Designing a nanobody against a Mailhella sulfur relay protein

The target is a TusE/DsrC/DsvC family sulfur relay protein from Mailhella, and the sequence used may be just one domain of it. The site combines helices and loops with the edge of some strands, and it is rich in acidic residues. The binder is a 119-residue nanobody.

Target sequence: MAEVSYEGKTFEVDEDGFLLRFDDWCPEWLDYVKESEGIAELSDDHKKVIDFLQDYYKKNGIAPMVRIMTKNTGYKLKDIYALFPSGPGKGACKMAGLPKPTGCV

Starting nanobody: QVQLVESGGGLVQAGGSLRLSCGASGTSRPLNVMGWYRQASGKQRELVASIRIDGNASYADSVKGRFTISRDNAKNTVYLQMNSLKPEDTAVYYCKAILYGRAGDEFYWGQGTQVTVSS

Structure prediction before any mutation:
């Protein structure tokens, strides 16, 4: 377990920098990951992916596999990398506050 | 420690151009993200542009089409070409760099350079 500090808030994270608890997700976490990704402004497409990921996690208790993400959002893997440069796991799932994906390589 | 040194700020007339530079020292590791923020007097700091090590760039809507960010990875240097400058672009411009860690990322800031656009 480790800690990340951003804008006066402290977050508990795993060894790879994912939130330990989804309930700790907040706007400051979103901003932290957005800045780390080098994203100037989040688009509606970013928000659609984040909303899908959070809804999926709330219902299923795990992060979706990449194929589930692409199928359900309608974005190809290329589009996910265009939106989230670090990819579906370290980019999108991390920004959404999900734990480190075990089924996404 | 990573140190960021900005240059290229100054006074310019509206419609003019400036080129900002920011060089990084104190690390042999490539900086994963470099970028520019600005803060006008009495306003909140805002992200202007950022660029990843692979050249992927992102811009605030207010500067798209007028500003171009680029980087030279061999020199660990980031540039901001500012064209068609407006008085609203007047601000202190800060260089920012991000070095990825396993659990947490390290954020570094430059000292800022003043850009003043007169009408």
């Amino acid at each position: 377990m480790a800690e990340v500090s951003y804008e006066g808030k402290t977050f508990e994270v795993d060894e790879d920098g994912f939130l330990l608890r989804f309930d700790d997700w907040c706007p400051e976490w979103l901003d932290y990951v957005k800045e780390s990704e080098g994203i100037a402004e989040l688009s509606d497409d970013h928000k659609k992916v984040i909303d899908f990921l959070q809804d999926y996690y709330k219902k299923n208790g795990i992060a979706p596999m990449v194929r589930i993400m692409t199928k359900n959002t309608g974005y190809k893997l290329k589009d996910i990398y265009a939106l989230f440069p670090s990819g579906p796991g370290k980019g999108a799932c991390k920004m959404a506050g999900l734990p480190k994906p075990t089924g996404c390589v | 420690q990573v140190q960021l040194v900005e240059s290229g700020g100054g006074l310019v007339q509206a419609g003019g151009s400036l080129r900002l530079s920011c060089g990084a020292s104190g690390t042999s590791r490539p900086l994963n993200v470099m970028g520019w923020y600005r803060q006008a007097s009495g306003k909140q700091r805002e992200l202007v542009a950022s660029i990843r090590i692979d050249g992927n760039a992102s811009y605030a809507d207010s500067v798209k089409g007028r500003f171009t960010i680029s980087r030279d990875n061999a020199k660990n240097t980031v540039y901001l070409q500012m064209n068609s400058l407006k008085p609203e672009d007047t601000a202190v411009y800060y260089c920012k760099a991000i070095l990825y860690g396993r659990a947490g990322d390290e954020f570094y800031w430059g000292q800022g350079t003043q850009v003043t656009v007169s009408s």

Every structure and every change in binding described here is a prediction, with nothing measured. Residues are numbered sequentially along each chain, not by an antibody scheme. Edits are always in the nanobody, and each design is compared with the parent, the best design up to that point.

1. Problem: N56, in CDR2, has no lasting contact with the target. What does N56R do? Solution: The modelled interaction gets stronger, and this design becomes the parent. R56 hydrogen-bonds to the backbone of target Y81 and rests against P85, although binder S50 loses its hydrogen bond to target G38. Arginine probably reaches a surface that asparagine is too short to use.

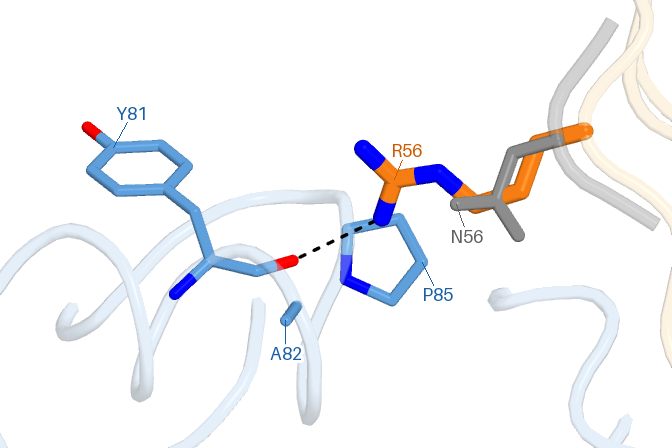
N56R near target Y81, A82 and P85, with the old side chain gray, the new one orange and the target's residues blue. In every panel, a dashed line is a polar contact in that particular model; the text goes by what most predictions agree on, which may be fewer bonds.

2. Problem: In CDR2, S50 lies against target G38, while R52 hydrogen-bonds to the backbone of target E37 and touches P85. How do S50H and R52W fare together? Solution: The design scores far below the parent and cannot be placed reliably on the target. Two bulky rings may crowd this spot, but their effects cannot be separated.

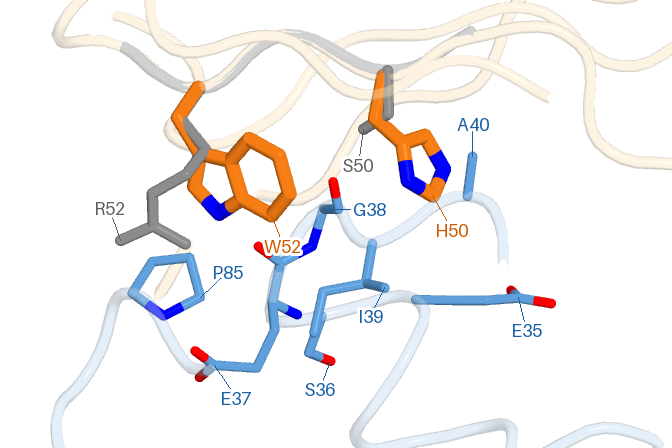
S50H and R52W, laid onto the parent's pose, beside target E35 to A40 and P85.

3. Problem: S28, in CDR1, makes no consistent target contact. What follows from S28L? Solution: Predicted binding is about the same, and the parent stays. Binder S50 regains its bond to target G38, but L28 stays out of the interface, which probably explains the lack of effect.

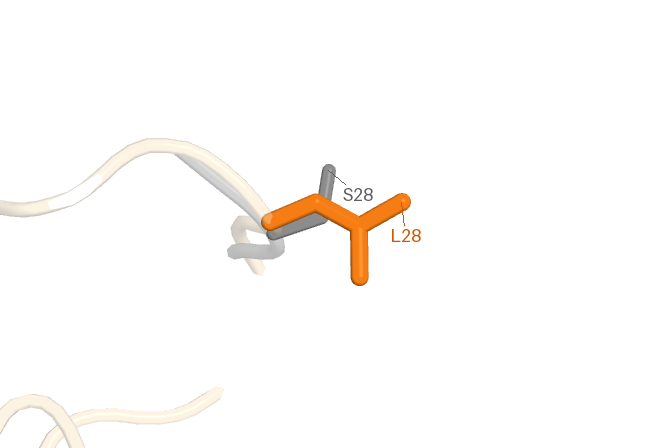
S28L, with no target residue close enough to draw.

4. Problem: Y59, in CDR2, only grazes target A40. How does Y59L compare? Solution: It scores level with the parent and is not kept. Leucine grazes A40 too, so the tyrosine ring seems to add little there.

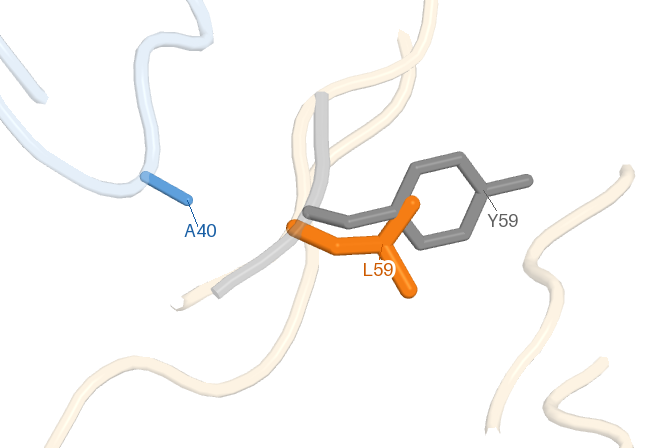
Y59L beside target A40.

5. Problem: R52 meets the backbone of target E37 and the ring of P85. What is the effect of R52Y alone? Solution: The edit is expected to hurt greatly, and no dependable binding arrangement emerges. Tyrosine probably cannot replace a flexible, positively charged hydrogen-bond donor beside the acidic E37.

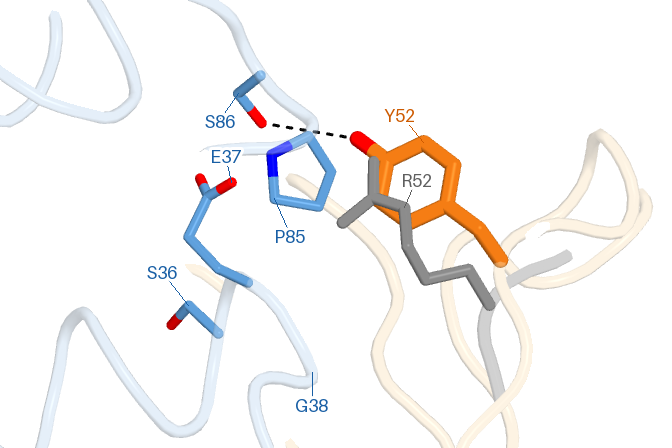
R52Y near target S36, E37, G38, P85 and S86.

6. Problem: In CDR3, Y100 leans on target S36 and hydrogen-bonds to its backbone. D105 hydrogen-bonds to S36 and, through its own backbone, to target Y32. What happens with Y100N and D105A? Solution: The pair is predicted to destabilize the complex. Both backbone bonds survive and A105 nestles against Y32, but position 100 no longer leans on S36 and position 105 no longer bonds to it. A looser hold on S36 may outweigh the contacts gained elsewhere.

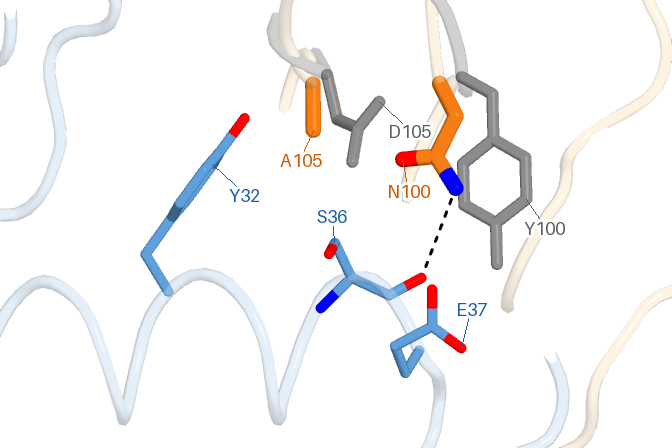
Y100N and D105A near target Y32, S36 and E37.

7. Problem: R56 bonds to the backbone of target Y81 and rests on P85. What does R56I do? Solution: The modelled interaction gets weaker. I56 has no persistent target contact, presumably because isoleucine is shorter and its side chain cannot donate a hydrogen bond.

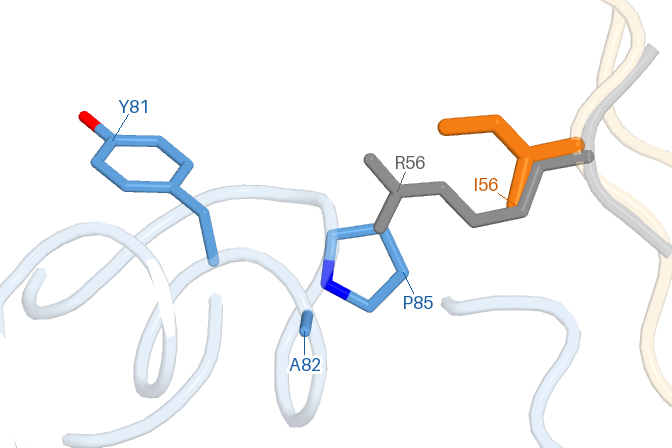
R56I near target Y81, A82 and P85.

8. Problem: R52 and R56 both touch target P85, and they bond to the backbones of E37 and Y81 respectively. How do R52G and R56T fare? Solution: This design scores far below the parent, with its position on the target left uncertain. Losing both arginines probably removes key anchors, though neither edit is tested alone.

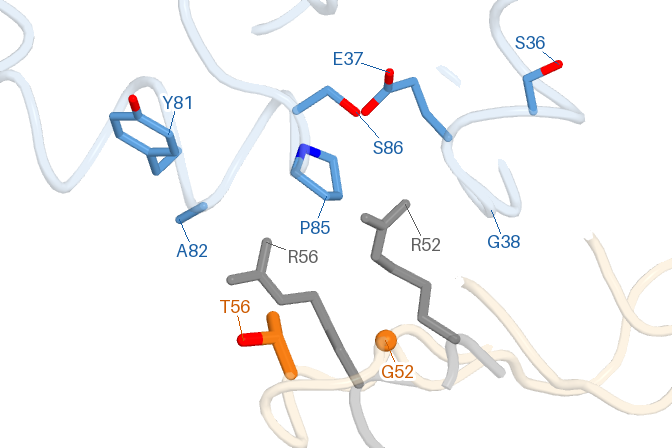
R52G and R56T near target S36 to G38, Y81, A82, P85 and S86.

9. Problem: S58, in CDR2, sits against target I39 and A40 and hydrogen-bonds to the A40 backbone. R102, in CDR3, forms a salt bridge with target D16. What comes of S58W with R102N? Solution: The modelled interaction gets much weaker. W58 touches only A40, without the hydrogen bond, and N102 merely brushes target E15, D16 and G17. Neighbouring contacts also shift. The bulky ring, the lost charge or both could be responsible.

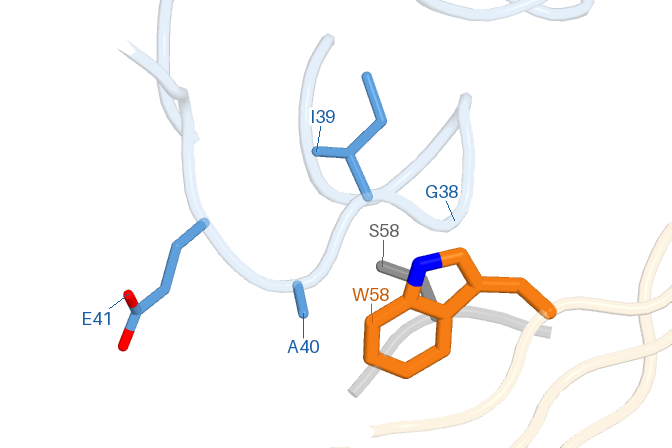
S58W beside target G38, I39, A40 and E41.

10. Problem: V33, in CDR1, lightly touches target E35, S36 and G38, and Y59 grazes target A40. What do V33P and Y59H do? Solution: Together they are expected to hurt badly. P33 sits against S36 and G38, and H59 still grazes A40, so the contacts do not explain the drop. Proline might strain the nanobody's backbone, but that is a guess.

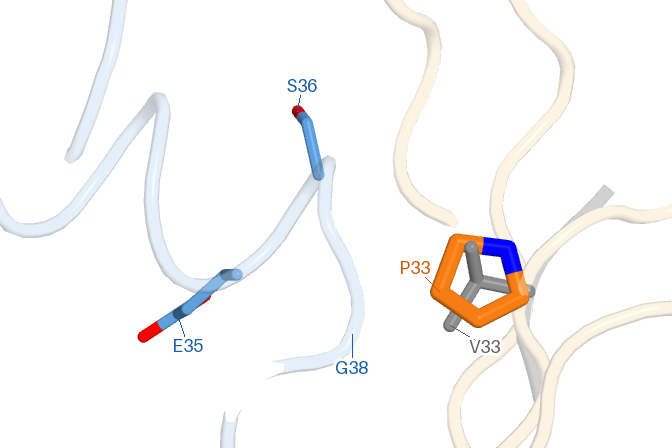
V33P near target E35, S36 and G38.

11. Problem: S50 lies against target G38, and Y100 leans on target S36 while bonding to its backbone. How do S50A and Y100H compare? Solution: The pair is predicted to stabilize the complex, and both edits pass into the new parent. A50 keeps the G38 contact, while H100 keeps the backbone bond and adds a second hydrogen bond to S36. Binder V33, R56 and I98 also settle against target G38, A82 and E35 respectively. Histidine's extra bond may contribute, but the credit cannot be divided.

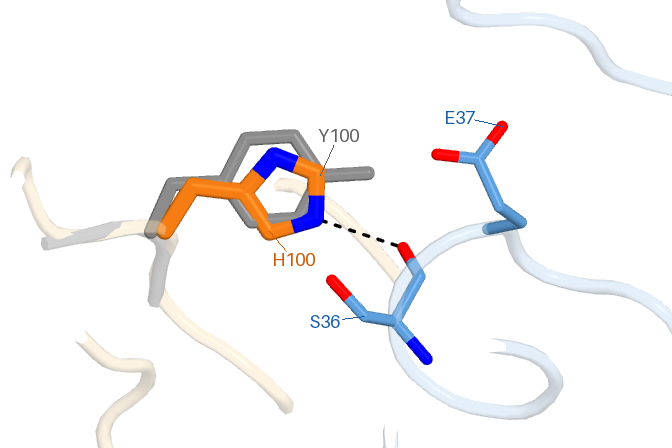
Y100H beside target S36 and E37.

12. Problem: D105 rests on target Y32 and hydrogen-bonds to both Y32 and S36. F107, also in CDR3, lies against target Y6 and Y32. What follows from D105S with F107Y? Solution: The design scores below the parent. Y107 keeps both aromatic neighbours, whereas S105 only skims Y32 and S36. The lost hydrogen bonds are a likely cause, though the added hydroxyl at 107 could also matter.

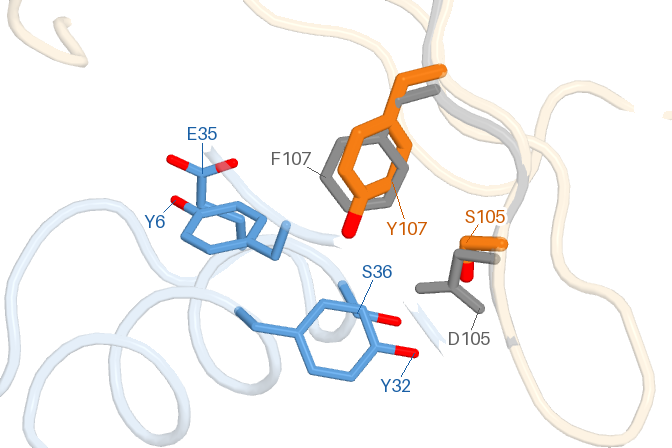
D105S and F107Y near target Y6, Y32, E35 and S36.

13. Problem: R56 now bonds to the backbones of target Y81 and A82 and rests on A82 and P85. What does R56E do? Solution: It is predicted to destabilize the complex. E56 holds none of these contacts, probably because a carboxylate cannot donate hydrogen bonds to backbone carbonyls.

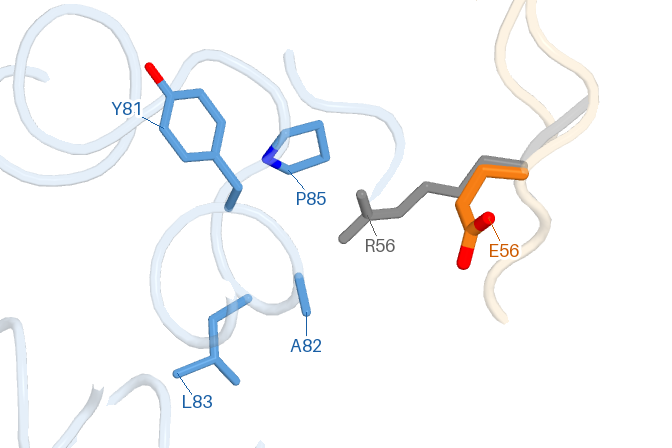
R56E near target Y81, A82, L83 and P85.

14. Problem: With A50 and H100 in place, R56 engages target Y81, A82 and P85. How does R56I fare in this setting? Solution: The modelled interaction again gets weaker, and I56 finds no regular partner. Since both a hydrophobic and an acidic replacement fall short, this spot seems to need a long hydrogen-bond donor.

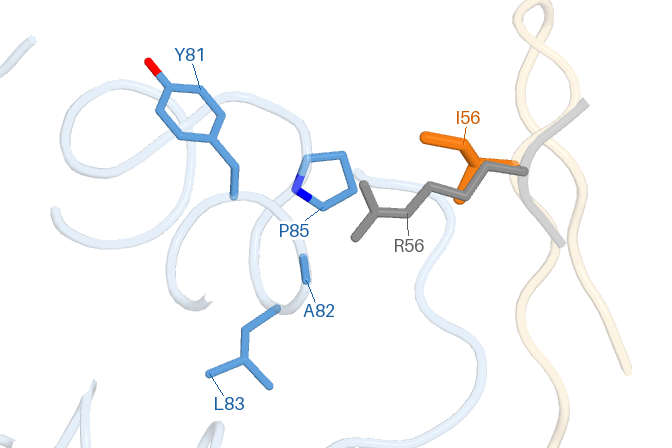
R56I near target Y81, A82, L83 and P85.

15. Problem: L31, in CDR1, has no lasting target contact, and F107 lies against target Y6 and Y32. What happens with L31F and F107M? Solution: The pair is expected to help, and this design becomes the parent. F31 stays clear of the target and M107 touches the same two tyrosines, so the contacts leave the gain unexplained. Flexible methionine may fit the rings better, or F31 may steady its own loop.

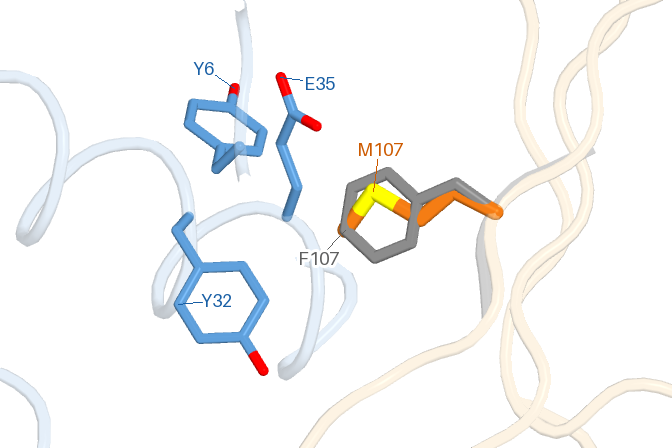
F107M near target Y6, Y32 and E35.

16. Problem: R52 has a salt bridge and a backbone hydrogen bond to target E37, and touches P85. R102 forms salt bridges with target E15 and D16 and bonds to the E15 backbone. What do R52W and R102K do? Solution: The design scores far below the parent. W52 keeps the backbone bond and lies against E37, P85 and S86, but cannot form a salt bridge. K102 keeps only the bridge to D16 and a touch on E15. Binder D105 and M107 also lose contact with target Y32 and Y6 respectively. Weaker charge pairing is a plausible cause, in line with the other replacements of R52.

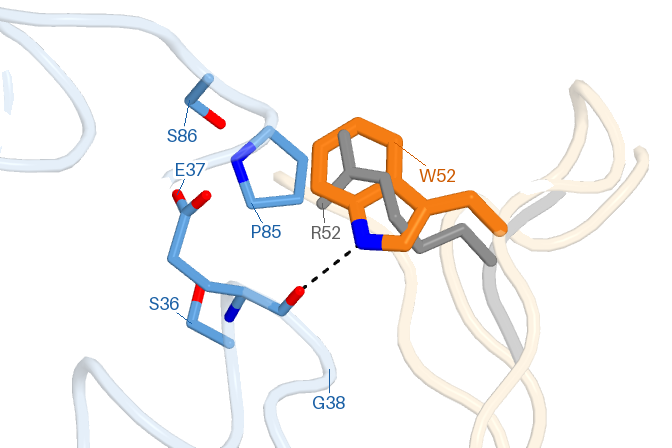
R52W near target S36, E37, G38, P85 and S86.

The best design overall is design 15, which carries L31F, S50A, N56R, Y100H and F107M. It scores far above the starting nanobody, and its interface is predicted with confidence.

Final nanobody: QVQLVESGGGLVQAGGSLRLSCGASGTSRPFNVMGWYRQASGKQRELVAAIRIDGRASYADSVKGRFTISRDNAKNTVYLQMNSLKPEDTAVYYCKAILHGRAGDEMYWGQGTQVTVSS

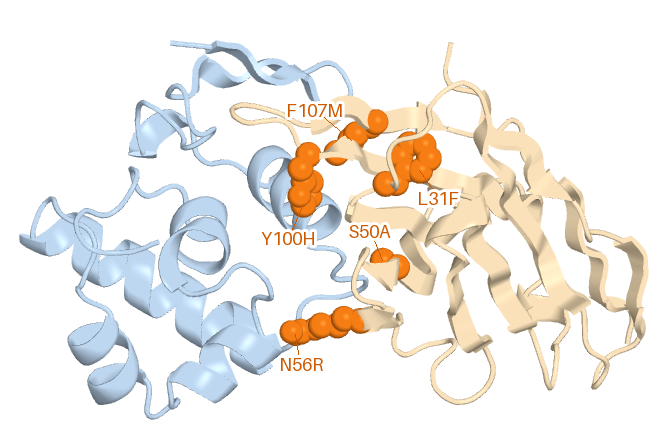
The final complex, with the target pale blue, the binder pale orange and the side chains that differ from the start as orange spheres.

Against this target, the predictions favor long, positively charged hydrogen-bond donors. The clearest cases are binder R52, at target E37 and P85, and binder R56, at the Y81 and A82 backbone. Binder R102 pairs with target E15 and D16, though it is only ever edited alongside another residue. Binder K96 and framework R45 form salt bridges with target E35 and E7, and framework Y37 hydrogen-bonds to E35, but these three are untested.

On evidence from paired edits, the predictions also favor small side chains at binder 50 and 58, facing target G38 to A40. They favor hydrogen-bond partners for target S36, as binder H100 and D105 provide, and a hydrophobic residue such as methionine at 107 against target Y6 and Y32. Leucine at binder 28 or 59 changes little. They argue against replacing R52 or R56 and, less certainly, against bulky rings at 50 or 58, proline at 33, and giving up R102 or D105.